# Design review: an antibody Fv against an iron-sulphur cluster biosynthesis protein

The target is an iron-sulphur cluster biosynthesis protein from Thermoactinomycetaceae.

Target sequence: MSIKIHIDDQAAEALLEKRPEESAALRLAVMNEGCGCGGDIWFEMNWDLPQVDDLQIEEAGVRIILDLKSQEYLEKELFLHYTPEKDAFSLKSRNQIYLHHIHL

Starting Fv, numbered sequentially along each chain: VH: EVQLVQSGAEVKKPGESLKISCKGSGYTFTSNDIGWVRQMPGKGLEWMGFIDPLTGWTNYAPSFQGQVTISADKSISTAYLQWSSLKASDTAMYYCARRNLKLKIGAYDSWGQGTLVTVSS VL: DIQMTQSPSSLSASVGDRVTITCRASQSISSYLAWYQQKPGKAPKLLIYAASSLQSGVPSRFSGSGSGTDFTLTISSLQPEDFATYYCQQFYSSPFTFGQGTKVEIK

A model of the two together, with the target as the first chain:
């Protein structure tokens, strides 16, 4: 049910600087094409406005939201990193990389 | 000037409902969260939760989840804290506060005057 | 949940004294800490945000320092109007918990 997201300090600083408006949150989403039964899925991370039924998390000053469906596809402990040289973010667990060097 | 003005003191009996209010002025109400803080008599400050008035998004401390409802009516710049069935242990001072996100990571830079809620048989 | 522990719980000091109050987080909160002053019967007032940044209108005798788990609020020369209870609060991770408070009494 609950997800812990570790955000390193430089990632938090970069996210807060890039936040398009004070009410925006960082949406973690599971996307699929065609079938929701485990066909092709991928992850996205982008700014969005919170919705009433979102799971809501605030860590290191960064607001993160997930719909109910998306949280079923994520592990319970995640790490959000920022690579300053590429101005890019990565999301991973101890077991896998969900997103590698995405731009916000 | 940023102001948060809360509704007046309440004297209630156990089992009664209550909705107290916090009206913001002097800033764009929907641009900042409104937090609620409890202070039981002679005790410290306890964070209860917040609402983003723009979207209605709420976040509760675990001990208050399901015990109170935080809501807002952005058309009148007002946030609310409500109980469906008060208990004697709800006797406390209740503050609303604005989280100013322009203060880097945020902080409660403006507070309401408090609403004293007394629940007794 | 992140527990915030303040020390001391209370202290007495004279006008002109240097007063230091500490706040310890149960895990690293970076610099995501605020300090508040509360006088009896009044709402809290923000003193320090982001661990060390002085809020507008707050006297410069107040300062904050620290990062990670250990934080201090310092009053460089205590004044009679500084009789109050002081609270820290973390904004690192919800729930945004407060310390239990430190009561400062003027001798």
């Amino acid at each position: 049910m609950s997800i812990k997201i570790h955000i390193d300090d430089q990632a938090a600083e970069a996210l807060l600087e890039k936040r398009p408006e004070e009410s925006a949150a960082l949406r973690l989403a599971v996307m699929n094409e065609g079938c929701g039964c485990g066909g092709d899925i991928w992850f996205e991370m982008n700014w969005d406005l919170p919705q009433v039924d979102d799971l809501q998390i605030e860590e290191a000053g960064v607001r993160i939201i997930l719909d109910l469906k998306s949280q079923e596809y994520l592990e319970k402990e995640l790490f959000l990193h920022y690579t300053p040289e590429k101005d890019a973010f990565s999301l991973k667990s101890r077991n896998q990389i969900y997103l590698h060097h995405i731009h916000l | 000037e940023v102001q948060l003005v809360q509704s007046g003191a309440e004297v209630k009996k156990p089992g009664e409902s209550l909705k107290i209010s916090c009206k913001g002025s002097g800033y764009t109400f929907t641009s900042n969260d409104i937090g609620w803080v409890r202070q039981m008599p002679g005790k410290g400050l306890e964070w209860m939760g917040f609402i983003d008035p723009l979207t209605g998004w709420t976040n509760y401390a675990p001990s208050f989840q399901g015990q109170v409802t935080i809501s807002a009516d952005k058309s009148i710049s007002t946030a609310y804290l409500q109980w469906s069935s008060l208990k004697a242990s709800d006797t406390a001072m209740y503050y609303c506060a604005r989280r100013n996100l322009k203060l880097k990571i945020g902080a409660y830079d403006s507070w309401g005057q408090g609403t004293l809620v007394t629940v007794s048989s | 949940d992140i527990q915030m522990t303040q020390s001391p719980s209370s202290l007495s000091a004279s006008v002109g004294d240097r007063v230091t109050i500490t706040c310890r987080a149960s895990q690293s909160i970076s610099s995501y800490l605020a300090w508040y002053q509360q006088k009896p019967g009044k709402a809290p007032k923000l003193l320090i945000y982001a661990a060390s940044s002085l809020q507008s209108g707050v006297p410069s005798r107040f300062s904050g320092s620290g990062s990670g788990t250990d934080f201090t609020l310092t009053i460089s020369s205590l004044q009679p109007e500084d009789f109050a209870t002081y609270y820290c609060q973390q904004f690192y991770s919800s729930p945004f918990t407060f310390g239990q408070g430190t009561k400062v009494e003027i001798k």

All structures and outcomes are computed rather than measured, with each effect drawn from a comparison of predicted interfaces.

## VH L to E at position 101

Replacing L with E at VH position 101, in CDR-H3, is predicted to disfavor binding. In the starting design, which is the first baseline, L101 lies against target loop residue E22. With glutamate there, the Fv has no reliable placement, plausibly because two neighboring carboxylates repel. L101 stays.

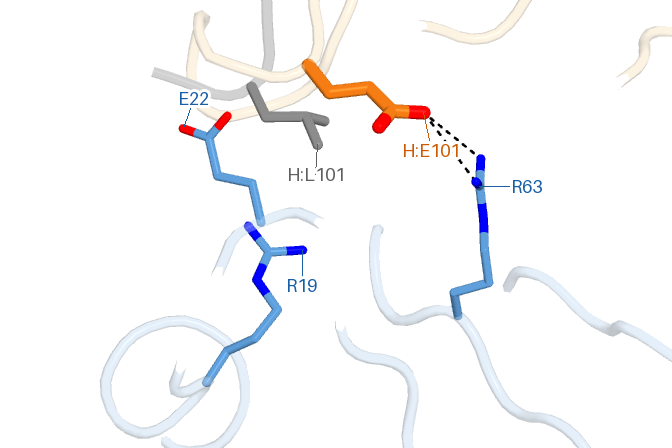
VH L to E at position 101 near target R19, E22 and R63, with the old side chain gray, the new one orange and target residues blue. In every panel, a dashed line is a polar contact in that particular model; only those that persist from model to model count as bonds in the text.

## VH F to E at position 50

With F to E at VH position 50, in CDR-H2, predicted affinity goes down. F50 only grazes target strand residues E58 and R63, yet the replacement leaves the docking uncertain. A glutamate could in principle pair with R63, but it may also crowd the negative charge of E58. The baseline is unchanged.

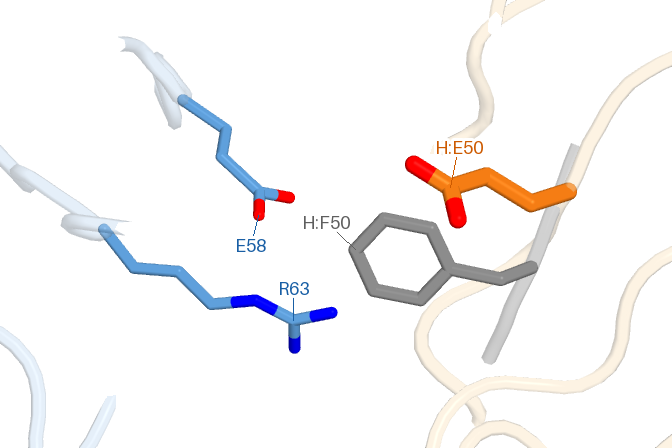
VH F to E at position 50, with target E58 and R63.

## VL Y to R at position 92

Should Y to R be adopted at VL position 92, in CDR-L3, the target is predicted to be held more tightly. Y92 rests on target E59 and A60 and makes a backbone-to-backbone hydrogen bond with A60. Arginine keeps both A60 contacts, adds salt bridges to target D9 and E59, and hydrogen bonds to the backbone of target I7.

Its long, positive side chain seems well suited to spanning acids on a helix and a strand. Elsewhere, VH D52 gains a salt bridge to target R63, while VH D33 comes near the like charge of target E58. This design becomes the baseline.

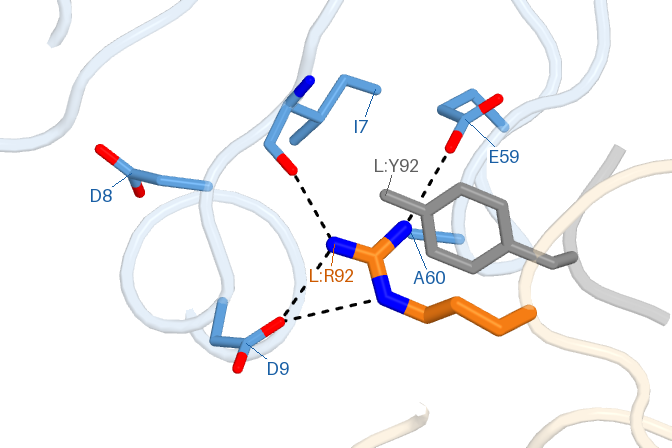
VL Y to R at position 92, with target I7, D8, D9, E59 and A60.

## VH N to S at position 100 and VL R to Y at position 92

Together, N to S at VH position 100 and R to Y at VL position 92 disfavor binding in the prediction, and no dependable complex emerges. N100, in CDR-H3, has no persistent target contact, whereas R92 bridges target D9 and E59. Losing those bridges is the likelier cause, though the pair does not separate the effects. Neither replacement is kept.

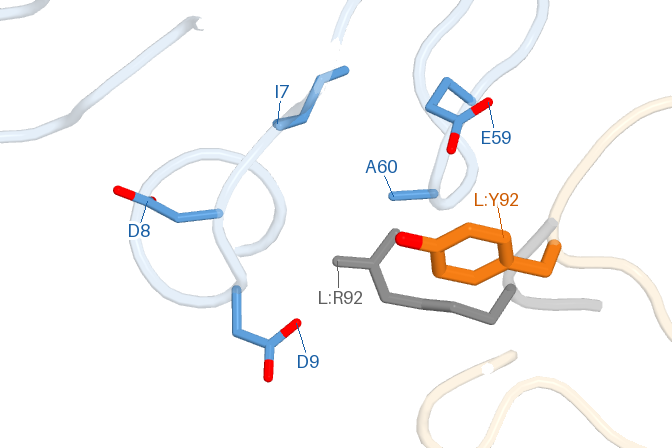
VL R to Y at position 92, with target I7, D8, D9, E59 and A60.

## VH I to F at position 105

For I to F at VH position 105, in CDR-H3, computed affinity goes up. Isoleucine scarcely reaches L16 on the target helix, while phenylalanine settles against it. The larger ring probably covers more of this nonpolar side chain. VH W57 also picks up contact with target R63, and F105 joins the baseline.

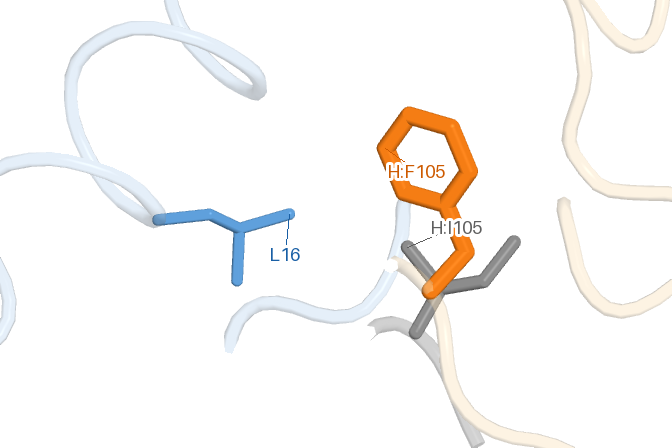
VH I to F at position 105, with target L16.

## VL Y to F at position 32, R to Y at position 92 and F to Y at position 96

If VL takes Y to F at position 32, R to Y at position 92 and F to Y at position 96, the target is expected to be held much more weakly. The Fv has no credible placement. In the baseline, Y32 of CDR-L1 hydrogen bonds to the target A60 backbone, R92 pairs with target D9 and E59, and F96 of CDR-L3 brushes target E58. The design removes both a hydroxyl and a positive charge from working positions, so blame cannot be assigned from it alone. It is set aside.

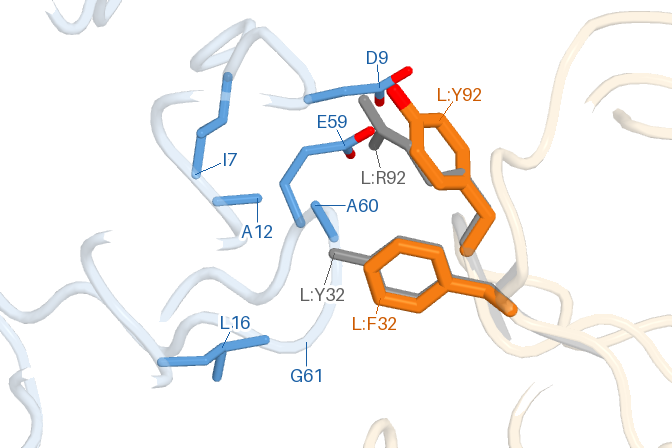
VL R to Y at position 92 and Y to F at position 32, laid onto the baseline pose, with target residues including D9, L16, E59 and A60.

## VL Y to D at position 32

Y to D at VL position 32 is modelled as unfavorable for binding. Tyrosine lies against target A60 and bonds to its backbone, but the short, charged aspartate makes no lasting contact, suggesting that the site needs the ring's reach.

The Fv also shifts. VH T55 meets target S23 and gives up its hydrogen bond to target Q56, VH W57 gains contacts with target P50 and Q56, and VH K102 leaves target E22. The baseline keeps Y32.

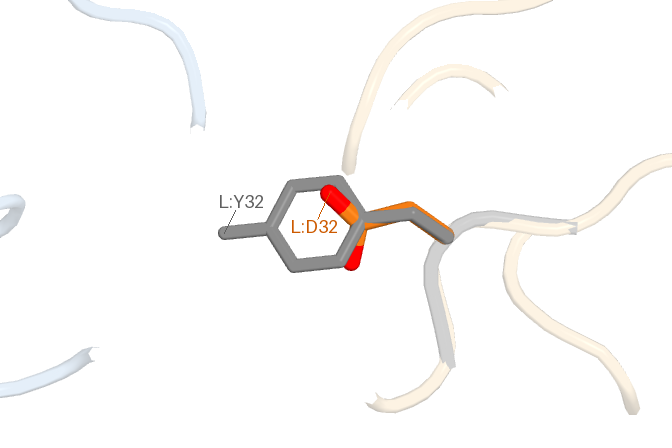
VL Y to D at position 32, with the old binder laid onto the new pose and no target residue close enough to draw.

## VH S to R at position 31 and VL Y to F at position 32

With S to R at VH position 31 and Y to F at VL position 32, predicted affinity rises. S31, in CDR-H1, hardly meets target E22, while arginine forms salt bridges with both E21 and E22 in that acidic loop. VL F32 loses the hydrogen bond to target A60 but fits against both A60 and L16.

VH F105 and VL S30 also gain contacts with target E13. Charge pairing and nonpolar packing could each contribute, and both replacements enter the baseline.

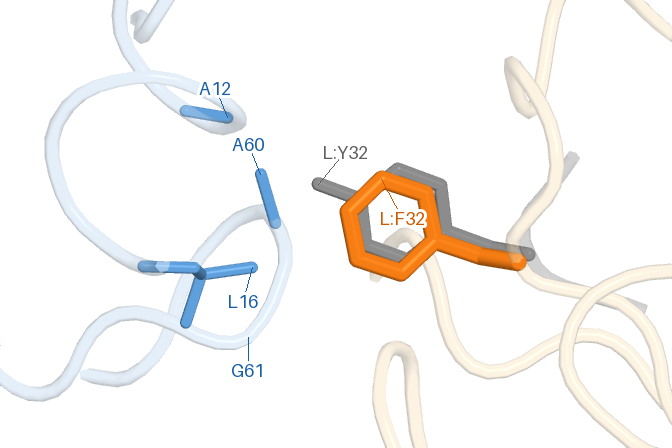
VL Y to F at position 32, with target A12, L16, A60 and G61.

## VL F to Y at position 32 and R to Y at position 92

Should VL revert through F to Y at position 32 and R to Y at position 92, the predicted hold on the target becomes far weaker. F32's fit against target L16 and A60 and R92's salt bridges give way to an uncertain complex. Earlier baselines accommodate Y32, so suspicion falls mainly on position 92. Both reversions are dropped.

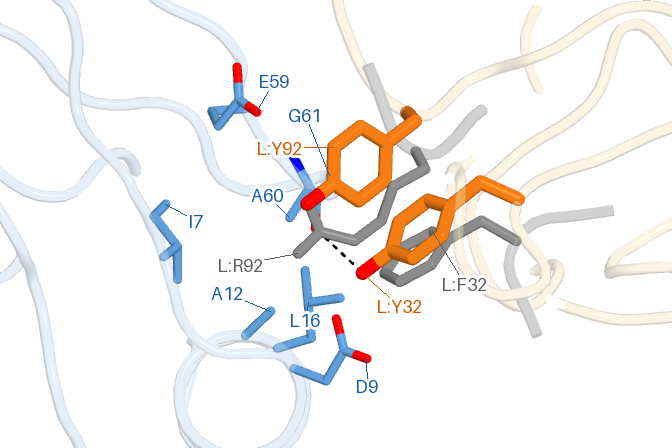
VL R to Y at position 92 and F to Y at position 32, with target residues including D9, L16, E59 and A60.

## VL R to Y at position 92

On its own, R to Y at VL position 92 strongly disfavors predicted binding. Tyrosine cannot form the salt bridges to target D9 and E59, and the Fv no longer docks convincingly. This isolates the arginine's importance and suggests that its loss could explain the earlier combinations containing this reversion. The starting design does dock with Y92, so the severity appears to depend on the surrounding sequence. R92 stays.

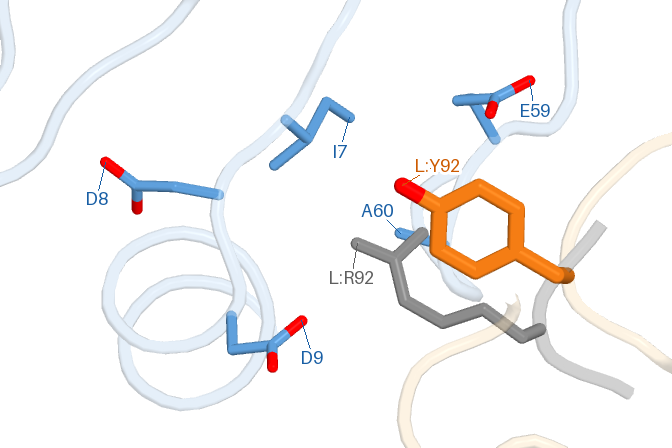
VL R to Y at position 92, with target I7, D8, D9, E59 and A60.

## VH P to F at position 53 and VL F to Y at position 96

For P to F at VH position 53 combined with F to Y at VL position 96, computed affinity moves up. Neither residue at VH 53, in CDR-H2, keeps in contact with the target. At VL 96, the added hydroxyl turns a glancing contact with target E58 into a hydrogen bond, and VL S28 gains another to target D9. Y96 offers the more visible explanation, but an indirect effect of F53 remains possible. Both are carried forward.

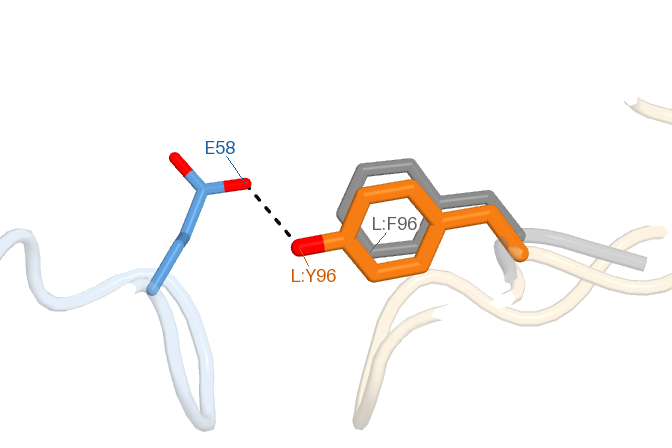
VL F to Y at position 96, with target E58.

## VL R to G at position 92 and S to A at position 93

If R to G at VL position 92 and S to A at VL position 93 are adopted, the target is expected to be held far more weakly. Glycine removes the side chain linking target I7, D9 and E59, and alanine removes S93's hydrogen bond to E59. No trustworthy placement remains, probably because CDR-L3 loses its polar grip on these acids. The baseline stands.

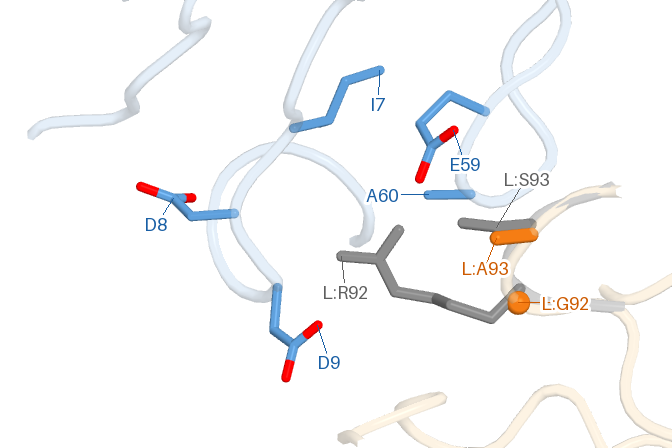
VL R to G at position 92 and S to A at position 93, laid onto the baseline pose, with target I7, D8, D9, E59 and A60.

## VH F to Y at position 50 and W to T at position 57

F to Y at VH position 50 with W to T at VH position 57 is predicted to disfavor binding. W57, in CDR-H2, spreads across target Q56, I57, E58 and R63, whereas threonine reaches only Q56. Y50 remains marginal near E58. VH D52 gains a hydrogen bond to Q56, but VH T55 leaves target P50. Reduced coverage of the strands is a plausible cause, though unproven by this pair. Neither is retained.

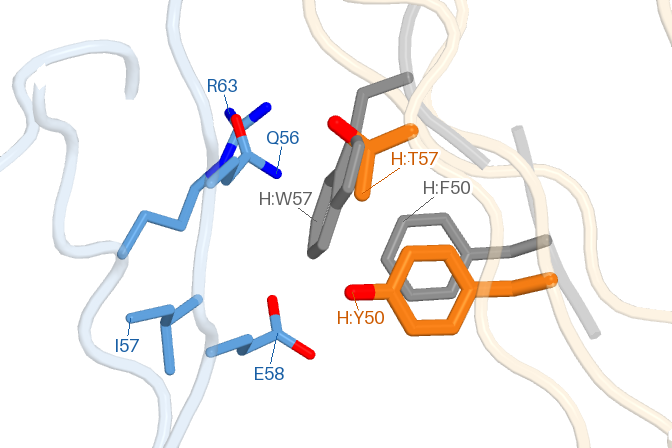
VH W to T at position 57 and F to Y at position 50, with target Q56, I57, E58 and R63.

## VH G to P at position 106

With G to P at VH position 106, in CDR-H3, predicted affinity falls. Neither residue holds a target contact, and VH K104 actually gains a salt bridge to target E17, so the contacts do not explain the decline. The baseline keeps glycine.

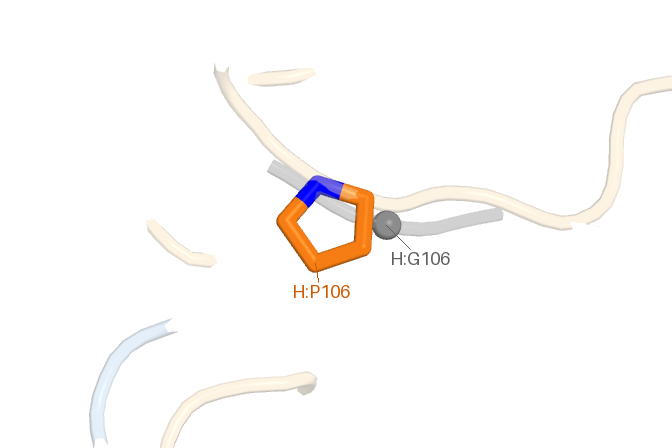
VH G to P at position 106, with no target residue close enough to draw.

## VH G to P at position 106, VL F to L at position 91 and VL S to F at position 93

Should G to P at VH position 106 be combined with F to L at VL position 91 and S to F at VL position 93, the modelled hold on the target tightens. Proline now nestles against target L16. In CDR-L3, position 91 trades a faint contact with target G61 for one with A60, and F93 lies along target E59 in place of serine's hydrogen bond.

VH F50, D52 and T55 gain packing against target E58, R63 and Q51, respectively. VH D33 no longer crowds E58, while VH W57 releases target I57 and R63. Since proline alone is unfavorable, the gain appears to need one or both VL replacements. All three enter the baseline.

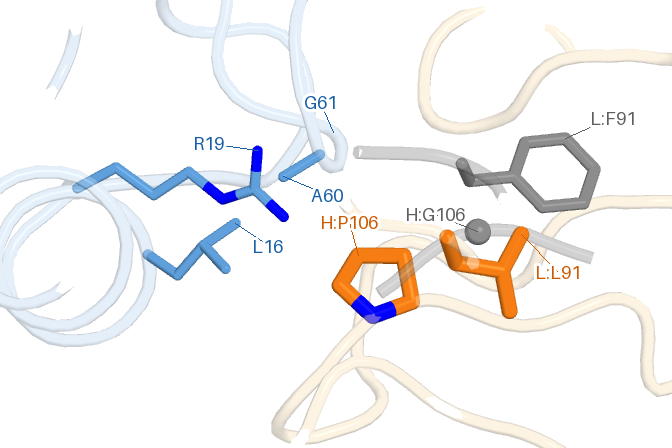
VH G to P at position 106 and VL F to L at position 91, with target L16, R19, A60 and G61.

## VH R to W at position 99 and K to R at position 104

R to W at VH position 99 with K to R at VH position 104, both in CDR-H3, strongly disfavors binding in the prediction and leaves the docking unresolved. R99 forms a salt bridge with target E58 that a bulky, neutral indole cannot reproduce. K104 only skims target L16 and its replacement preserves charge, so position 99 is the likelier cause. Both are rejected.

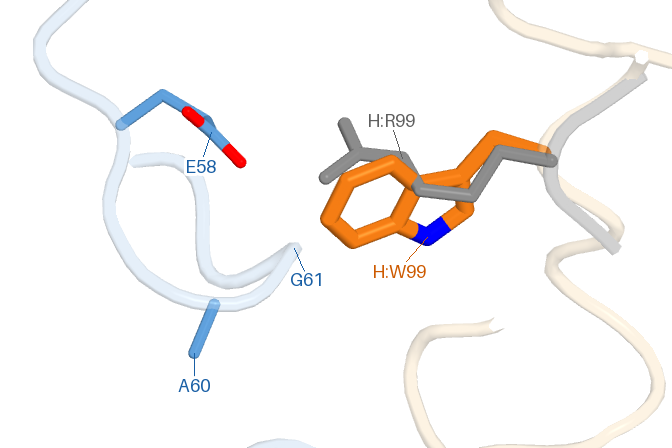
VH R to W at position 99, with target E58, A60 and G61.

## VH F to E at position 105 and VL R to N at position 92

For F to E at VH position 105 with R to N at VL position 92, computed affinity drops sharply, and no reliable complex forms. An acid replaces the ring lying against target E13, while short, neutral asparagine cannot salt-bridge to target D9 and E59. Either change could be damaging on this acidic surface. The baseline is retained.

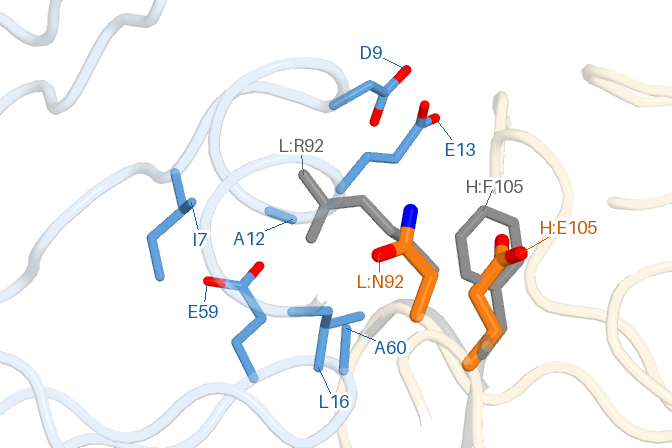
VL R to N at position 92 and VH F to E at position 105, laid onto the baseline pose, with target residues including D9, E13, L16 and E59.

## The resulting Fv and the target's preferences

The best design is the last baseline, with R31, F53, F105 and P106 in VH and F32, L91, R92, F93 and Y96 in VL. Its predicted interface is confident and ranks far above that of the start.

Final sequence: VH: EVQLVQSGAEVKKPGESLKISCKGSGYTFTRNDIGWVRQMPGKGLEWMGFIDFLTGWTNYAPSFQGQVTISADKSISTAYLQWSSLKASDTAMYYCARRNLKLKFPAYDSWGQGTLVTVSS VL: DIQMTQSPSSLSASVGDRVTITCRASQSISSFLAWYQQKPGKAPKLLIYAASSLQSGVPSRFSGSGSGTDFTLTISSLQPEDFATYYCQQLRFSPYTFGQGTKVEIK

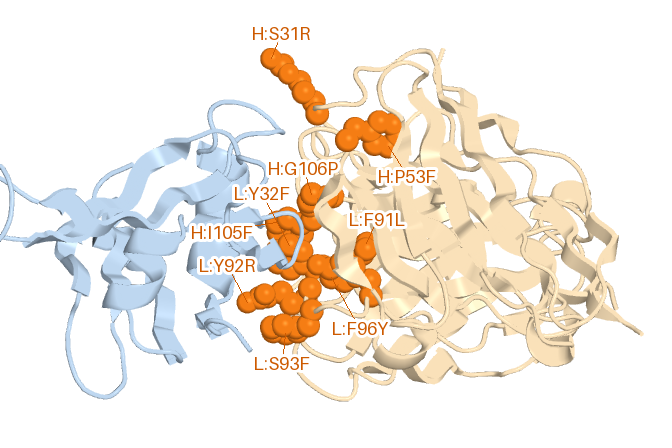
The whole final complex, with the target pale blue, the binder pale orange and side chains that differ from the start as orange spheres.

The predictions favor positive side chains facing the target's acids. VL R92, between target D9 and E59, has the firmest support. VH R99 pairs with target E58, aided by the hydroxyl of VL Y96, while VH R31 and K102 engage the E21–E22 loop. VH D52 supplies an acid opposite target R63.

They also favor nonpolar coverage: VH F105 and VL F32 around target E13, L16 and A60, and the broad ring of VH W57 over target Q56 and E58. VH P106 is favored only in company with the CDR-L3 replacements, and the contribution of VH F53 is unresolved.

On these predictions, avoid acids at VH 50, VH 101 and VL 32, and avoid giving up VL R92. Evidence from combined replacements also argues against an acid at VH 105, a small side chain at VH 57 and loss of the positive charge at VH 99.